# Changing a minibinder against a DUF3293 protein

The target is a DUF3293 domain-containing protein from Propionivibrio. Its binding site brings together a helix end, a strand and neighboring loops.

Target sequence: MKTNVLDASFRATSYQVETSDGVFRLRIGEMHPEFDNFLRRLELSCWGVITAYNPGRVLREEDNAERQIRLLERIEELGWPHFPACNIADDDLWPVEPGYLLLQVREMAVCHLAAEFDQSACVCGDTGAAPRLVWI

Starting minibinder, 63 residues: MKLKDKYELLEESENETISGIQVIRYKYREKKTGKLYRARFFYQKDKKGKYKYLGIIMKEIKK

Backbone model:
């Protein structure tokens, strides 16, 4: 469920992606030229960032770790190229949430996987455009 | 699912490294439909020199 408070929280977050060509900190609504170049060099047209952590509430680390293992297994079953990522809130008191950058995966597919892990939103993008927040 | 069960390999073309990612390109025919696909297999070399499979991108060749 989208709320103004939750929307602001997702936008006050850096979505760090850890690729073979460098670490890029992505922000919703802000173009990242170096990340865009990475996408273009690999002839990619779309991408997403997803996490299995803390679905609607804060969970114990052991539970989150199990969810993250299951997420990776699902990504591998789907055959999607991926790199490690993490969500780093501007609020230093919020813990860093690990996740994955998904390459060449359309918004609908990213959202379907995020819904499988009870997430409220995910981040998607198209090459040449700024990252966008997508509500599930 | 194994690709060999549903796809016939037609071509293997260049193996290329782009920004530390090894990309291997293949051409496949889907057995059930006869549709043609270009596939890109992505691998990443780790610090110990081993390649880790990252995934596959398949795109239908239209026309």
């Amino acid at each position: 469920m989208k709320t103004n408070v939750l929307d602001a929280s997702f936008r006050a977050t850096s979505y760090q992606v850890e690729t073979s060509d460098g670490v890029f900190r992505l922000r919703i609504g802000e173009m990242h030229p170096e990340f865009d170049n990475f996408l273009r060099r690999l002839e990619l047209s779309c991408w997403g960032v997803i996490t299995a952590y803390n679905p609607g509430r804060v969970l114990r680390e052991e539970d989150n770790a199990e969810r993250q293992i299951r997420l990776l297994e699902r990504i591998e079953e789907l055959g999607w190229p991926h790199f490690p990522a993490c969500n780093i809130a501007d609020d230093d008191l919020w813990p860093v949430e690990p996740g994955y950058l998904l390459l060449q995966v359309r918004e609908m597919a990213v959202c379907h996987l995020a819904a499988e892990f009870d997430q409220s939103a995910c981040v998607c993008g198209d090459t040449g455009a700024a990252p966008r927040l997508v509500w599930i | 699912m194994k690709l060999k069960d549903k796809y016939e390999l037609l071509e293997e073309s260049e193996n290329e490294t782009i920004s530390g990612i090894q990309v291997i390109r293949y051409k496949y025919r889907e057995k059930k439909t006869g549709k043609l696909y270009r596939a890109r297999f992505f691998y990443q070399k780790d610090k110990k020199g081993k390649y880790k499979y990252l995934g596959i991108i398949m795109k239908e060749i239209k026309k």

The target offers nonpolar surface at L42, P81 and F83, and polar groups at S20, D21, R41 and E43. Each round modifies the working design, the best so far. All structures and binding effects are computed predictions, not experimental measurements.

## Round 1: I21→M/R40→V

I21→M/R40→V looks like a large step backward in predicted binding. Binder I21, on strand 3, originally rests against target F38, L42 and F83. Binder R40, on strand 4, pairs with target E43 and hydrogen-bonds to the backbone of target L42 and E43. Valine cannot make those bonds, but no reliable complex emerges, and either change could be responsible. Both are dropped.

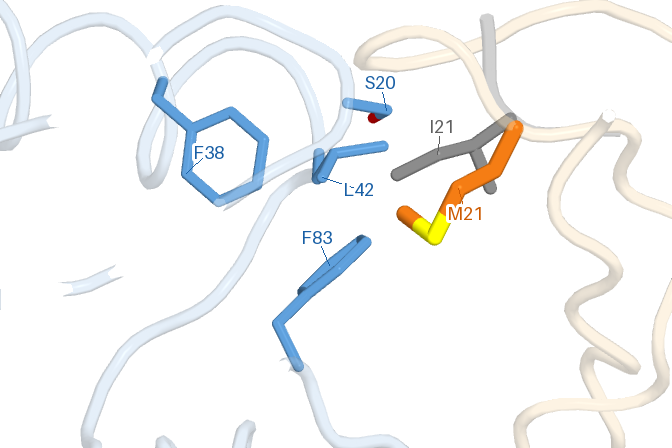
I21→M overlaid on the earlier pose, with the old side chain gray, the new one orange, and target S20, F38, L42 and F83 blue. Each close-up shows one of several predicted models, with close polar atoms joined by dashes; the description keeps to bonds found in a majority of the models.

## Round 2: S19→T/R25→K

With S19→T/R25→K, predicted binding deteriorates. Binder loop residue 19 trades target S20, D21 and R41 for target T19 and G22 as the binder shifts. On strand 3, the salt bridge to target E43 gives way to a lysine near target R41, which probably repels it. Neither change stays.

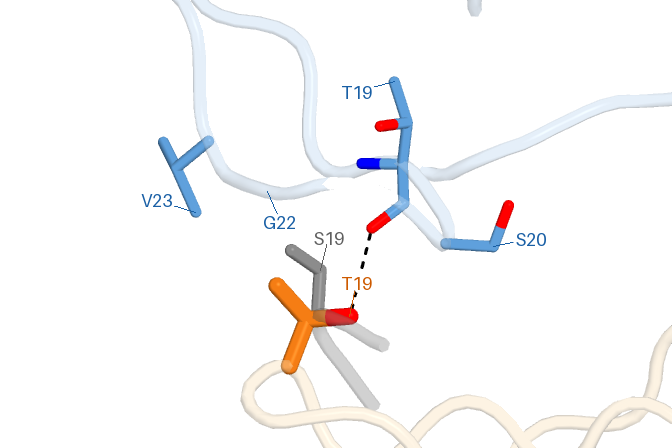
S19→T near target T19, S20 and G22, with the old binder overlaid on the new pose.

## Round 3: R40→A/F42→Y

R40→A/F42→Y pushes predicted binding sharply downward and is rejected. Alanine removes the arginine's bonding groups, while tyrosine adds a hydroxyl to the strand 4 ring that meets target P81. The binder cannot be placed with confidence, so the cause is uncertain.

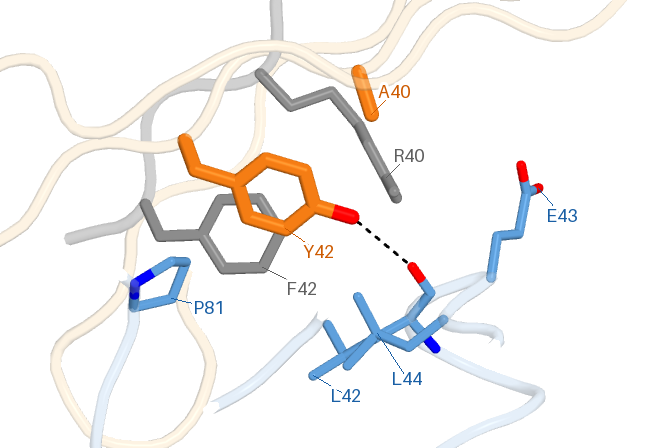
R40→A/F42→Y with target L42, E43 and P81.

## Round 4: Q44→L/L54→R

In the Q44→L/L54→R variant, the modelled hold is about unchanged. On strand 4, leucine reaches target F83 and P84, where glutamine made little contact. On strand 5, arginine retains contact with target F83 and adds hydrogen bonding to target H82. Losses may offset these gains: binder I21 leaves target L42, and binder R40 loses its salt bridge. The working design stands.

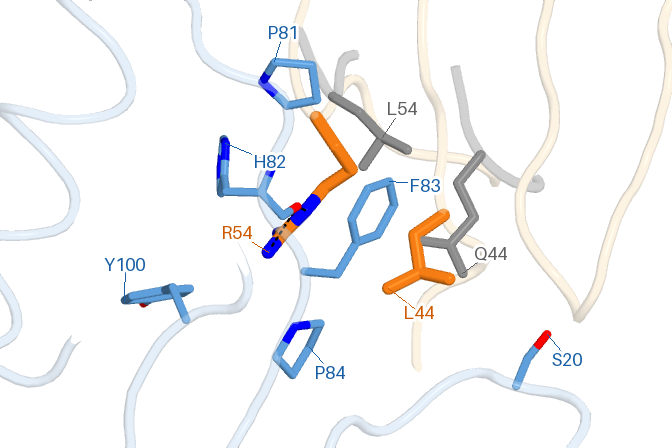
Q44→L/L54→R with target H82, F83 and P84.

## Round 5: S19→K/Q44→L

The binder is altered by S19→K/Q44→L, and its predicted grip loosens. Leucine again meets target F83, but lysine loses the serine's hydrogen bonds to target S20 and R41. A long, positive side chain may sit poorly beside that arginine. The pair is discarded.

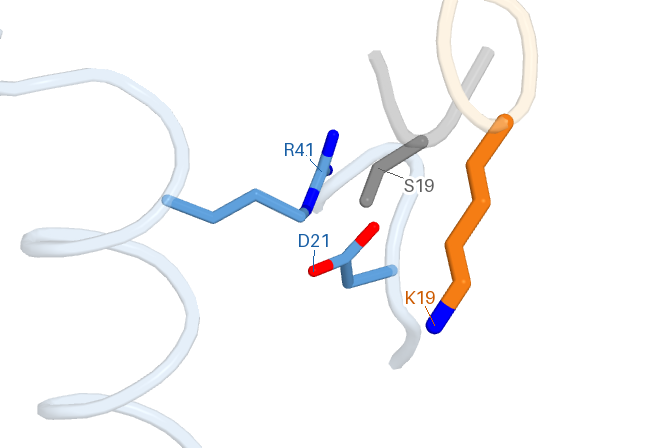
S19→K with target D21 and R41.

## Round 6: I21→Y/L54→Y

If tested, I21→Y/L54→Y is expected to fall far behind the working design. Both original side chains touch target F83, and larger rings may crowd it, although there is no dependable structure to confirm this. Neither is kept.

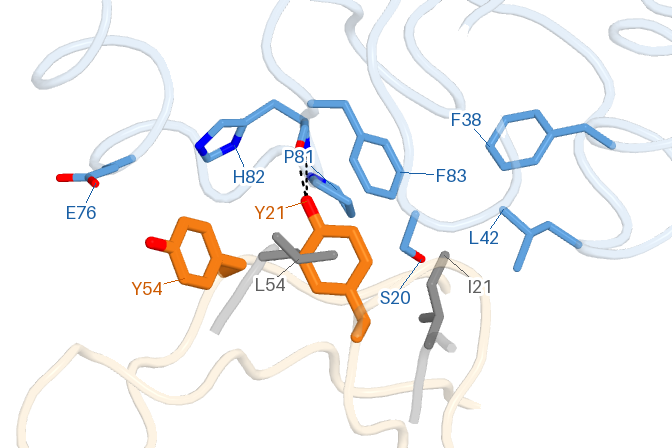
I21→Y/L54→Y with target F38, L42, H82 and F83.

## Round 7: R25→Y/F42→V

R25→Y/F42→V looks like a major setback in the prediction and is dropped. Tyrosine lacks the charge that pairs with target E43, and valine offers target P81 less surface than phenylalanine. Either could explain why the binder finds no convincing position.

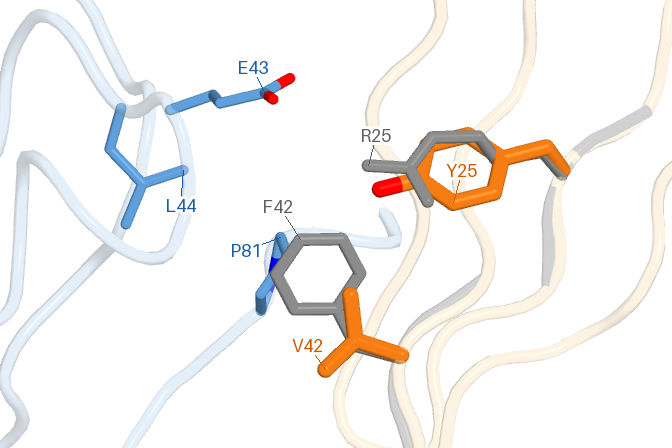
R25→Y/F42→V overlaid on the earlier pose, with target E43, L44 and P81.

## Round 8: R40→T/I57→H

For R40→T/I57→H, computed binding deteriorates greatly. Threonine is probably too short to replace the arginine's bonds. Histidine puts a polar ring on strand 5, where isoleucine lay against target P81 and Q104. The new contacts are uncertain, and the pair is rejected.

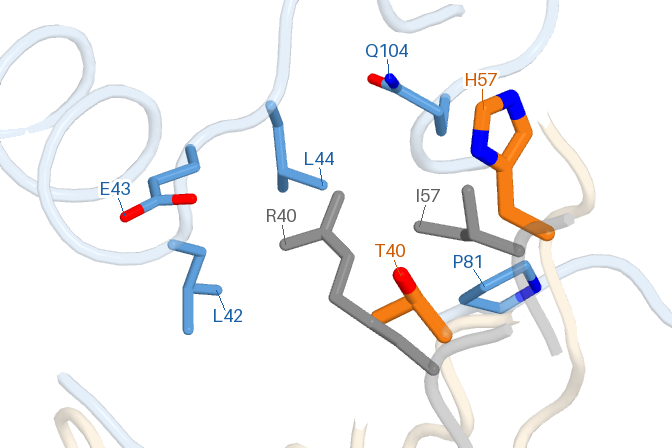
R40→T/I57→H with target L42, E43, P81 and Q104.

## Round 9: S19→Y/G20→H

S19→Y/G20→H drives expected binding steeply downward. The binder's compact loop hydrogen-bonds through serine, while its glycine just grazes target S20. Bulky rings may distort this turn, though no trustworthy complex is available. Both changes are set aside.

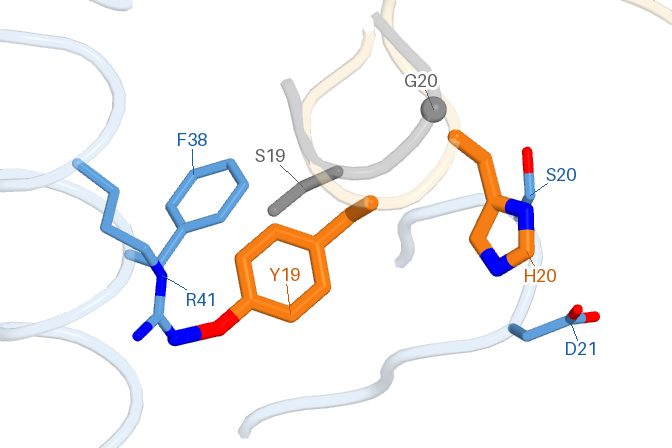
S19→Y/G20→H with target S20, D21 and R41.

## Round 10: R40→Y/Q44→L

In the R40→Y/Q44→L variant, the predicted hold is far weaker, with no clear binding arrangement. Earlier variants containing Q44→L still docked, so suspicion falls on losing the arginine's bonds to target L42 and E43. The starting sequence remains the working design.

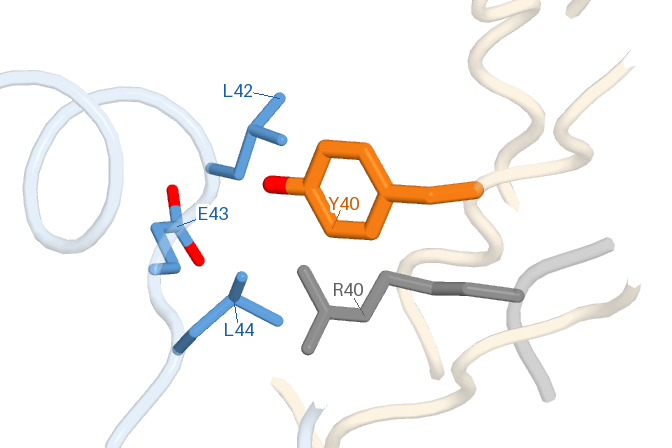
R40→Y with target L42, E43 and L44.

## Round 11: I21→L/Q44→L

The binder receives I21→L/Q44→L, and its modelled grip tightens. Binder L21 retains target L42 and F83 while exchanging target F38 for S20. Binder L44 settles against target F83, and binder L54 gains packing with target H82. Fuller nonpolar cover of the phenylalanine plausibly helps, though neither change is tested alone. Both enter the working design.

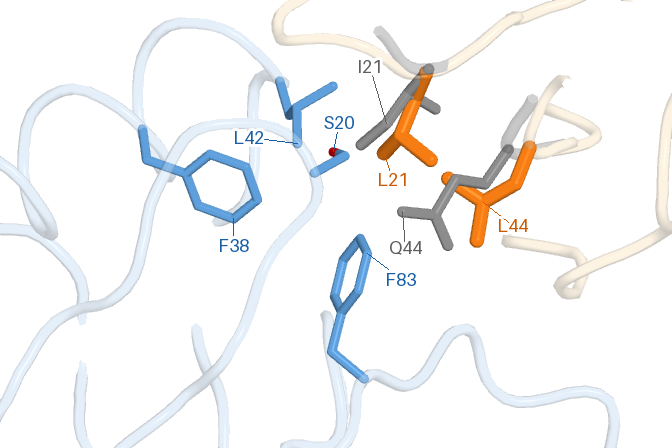
I21→L/Q44→L with target S20, F38, L42 and F83.

## Round 12: S19→P/F42→Y

S19→P/F42→Y is predicted to finish far behind the new working design. Binder S19 now hydrogen-bonds to target D21 and, through its backbone, to target S20. Proline lacks both a hydroxyl and a backbone NH, while tyrosine adds polarity near target P81. No reliable structure distinguishes these explanations, and neither change stays.

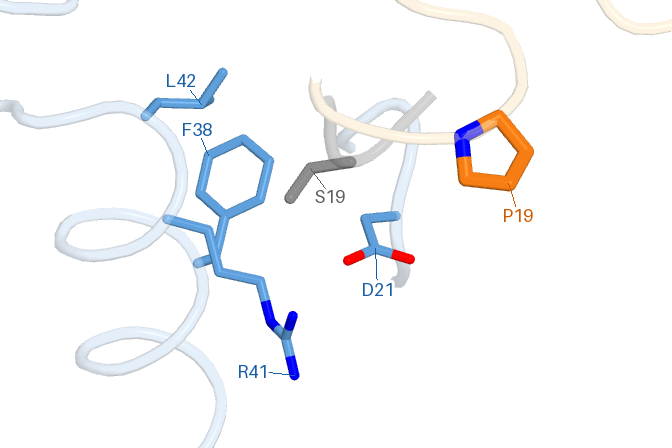
S19→P overlaid on the earlier pose, with target D21, F38, R41 and L42.

## Round 13: G20→R/M58→F

G20→R/M58→F looks like a step backward in computed binding. The arginine only brushes target T19 and S20, and binder position 58, on strand 5, makes no lasting contact either way. Binder S19 rearranges its contacts and binder I18 leaves target L42, suggesting a disturbed loop. Binder R38 gains a salt bridge to target E43, apparently too little compensation. The pair is dropped.

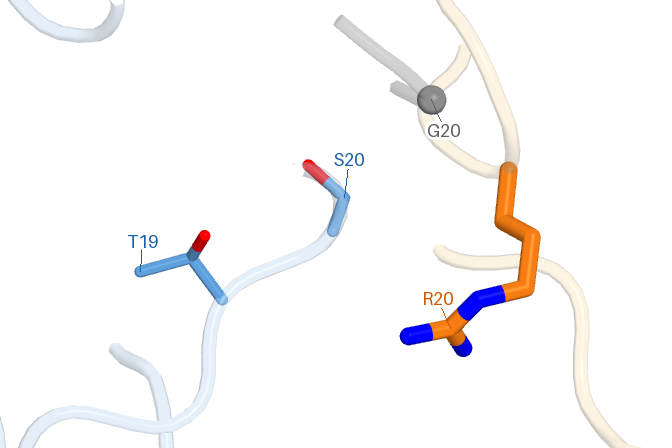
G20→R with target T19 and S20.

## Round 14: I18→M/I56→H

With I18→M/I56→H, predicted binding deteriorates severely. Binder I18, on strand 2, lies against target R41 and L42, while binder I56, on strand 5, bonds backbone to backbone with target G79. Replacing strand-favoring isoleucines may unsettle these contacts, but the resulting arrangement is uncertain. Neither is adopted.

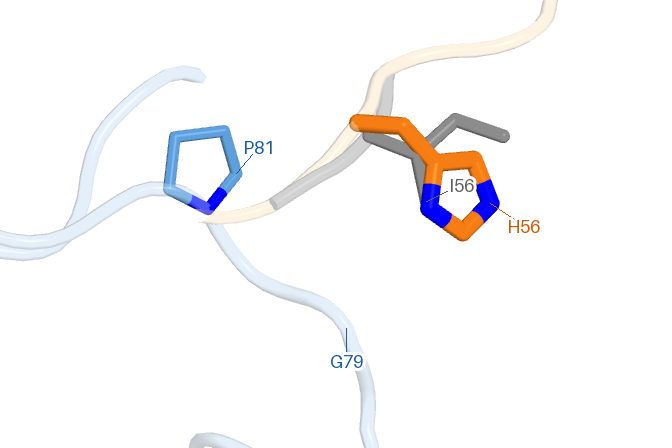
I56→H with target G79 and P81.

## Round 15: I18→K/L44→M

I18→K/L44→M sends modelled binding far downward. Lysine gives up the packing on target R41 and L42, perhaps repelled by the arginine, and methionine scarcely reaches target F83. Both sites lose nonpolar contact, and the working design stands.

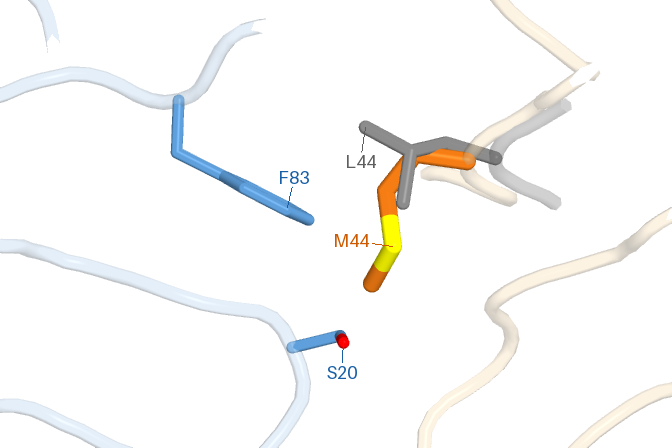
L44→M with target S20 and F83.

## Round 16: L3→I/S19→N

In the L3→I/S19→N variant, the predicted hold is stronger. Binder loop position 3 has no steady contact before or after. Asparagine touches target S20 and preserves hydrogen bonding to target D21, suggesting that a compact amide suits this loop. However, binder I18, L54 and I56 each lose some packing, so the contacts do not fully explain the gain. Both changes are carried forward.

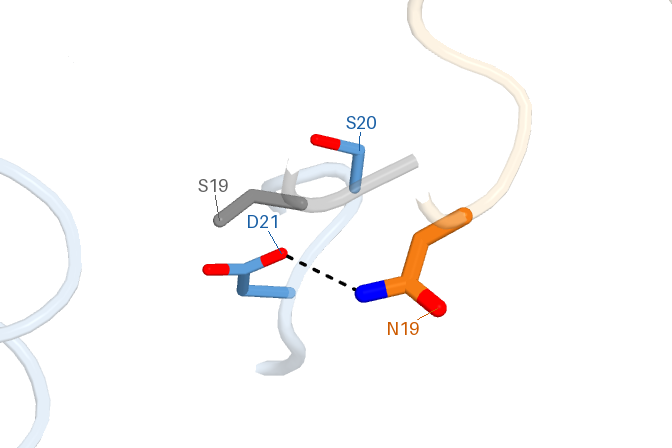
S19→N near target S20 and D21, with the old binder overlaid on the new pose.

## Round 17: Q22→L/L54→R

The binder is altered by Q22→L/L54→R, and its computed grip loosens greatly. Neither residue at binder position 22, on strand 3, engages the target steadily. Arginine bonds to the backbone of target H82 but loses leucine's packing with target P81 and H82. Binder I18, R25 and L44 also lose contacts. Since L54→R was tolerated in round 4, its partner change or the altered background may matter. The pair is rejected.

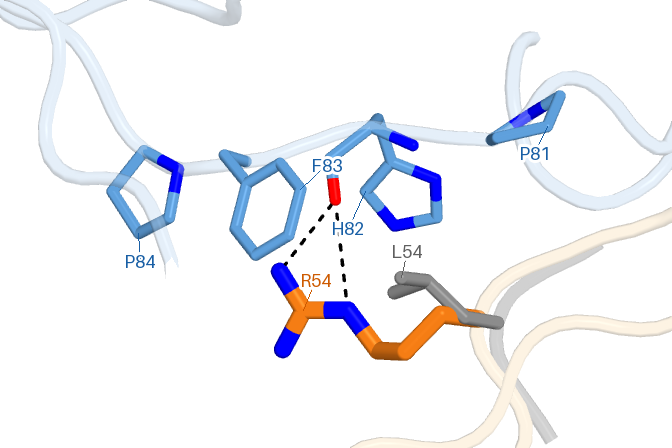
L54→R with target P81, H82, F83 and P84.

## The resulting design: L3→I/S19→N/I21→L/Q44→L

The best design comes from round 16. Its interface is confidently modelled, and it is predicted to bind far better than the start.

Final sequence: MKIKDKYELLEESENETINGLQVIRYKYREKKTGKLYRARFFYLKDKKGKYKYLGIIMKEIKK

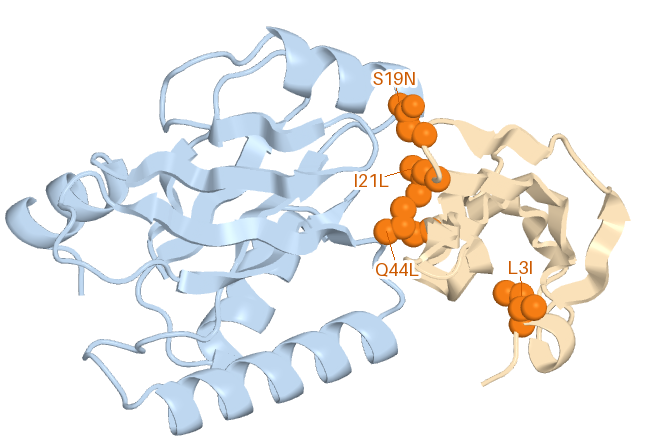
The final complex, with the target pale blue, the binder pale orange and the side chains that differ from the start as orange spheres.

The predictions favor nonpolar packing from the binder's strands: leucines at 21 and 44 around target F83, I18 against target R41, and F42, L54 and I57 around target P81. The backbones of binder residues 54 and 56 bond to target H82 and G79, respectively.

They also favor arginine at binder position 25 to pair with target E43, arginine at 40 to reach the backbone of target L42 and E43, and a compact hydrogen-bonding residue such as asparagine at 19, followed by glycine. Because changes came in pairs, the cautions are inferences: avoid replacing either arginine, putting bulky residues or proline in that loop, placing positive charge at binder position 18, or crowding target F83 with aromatic rings.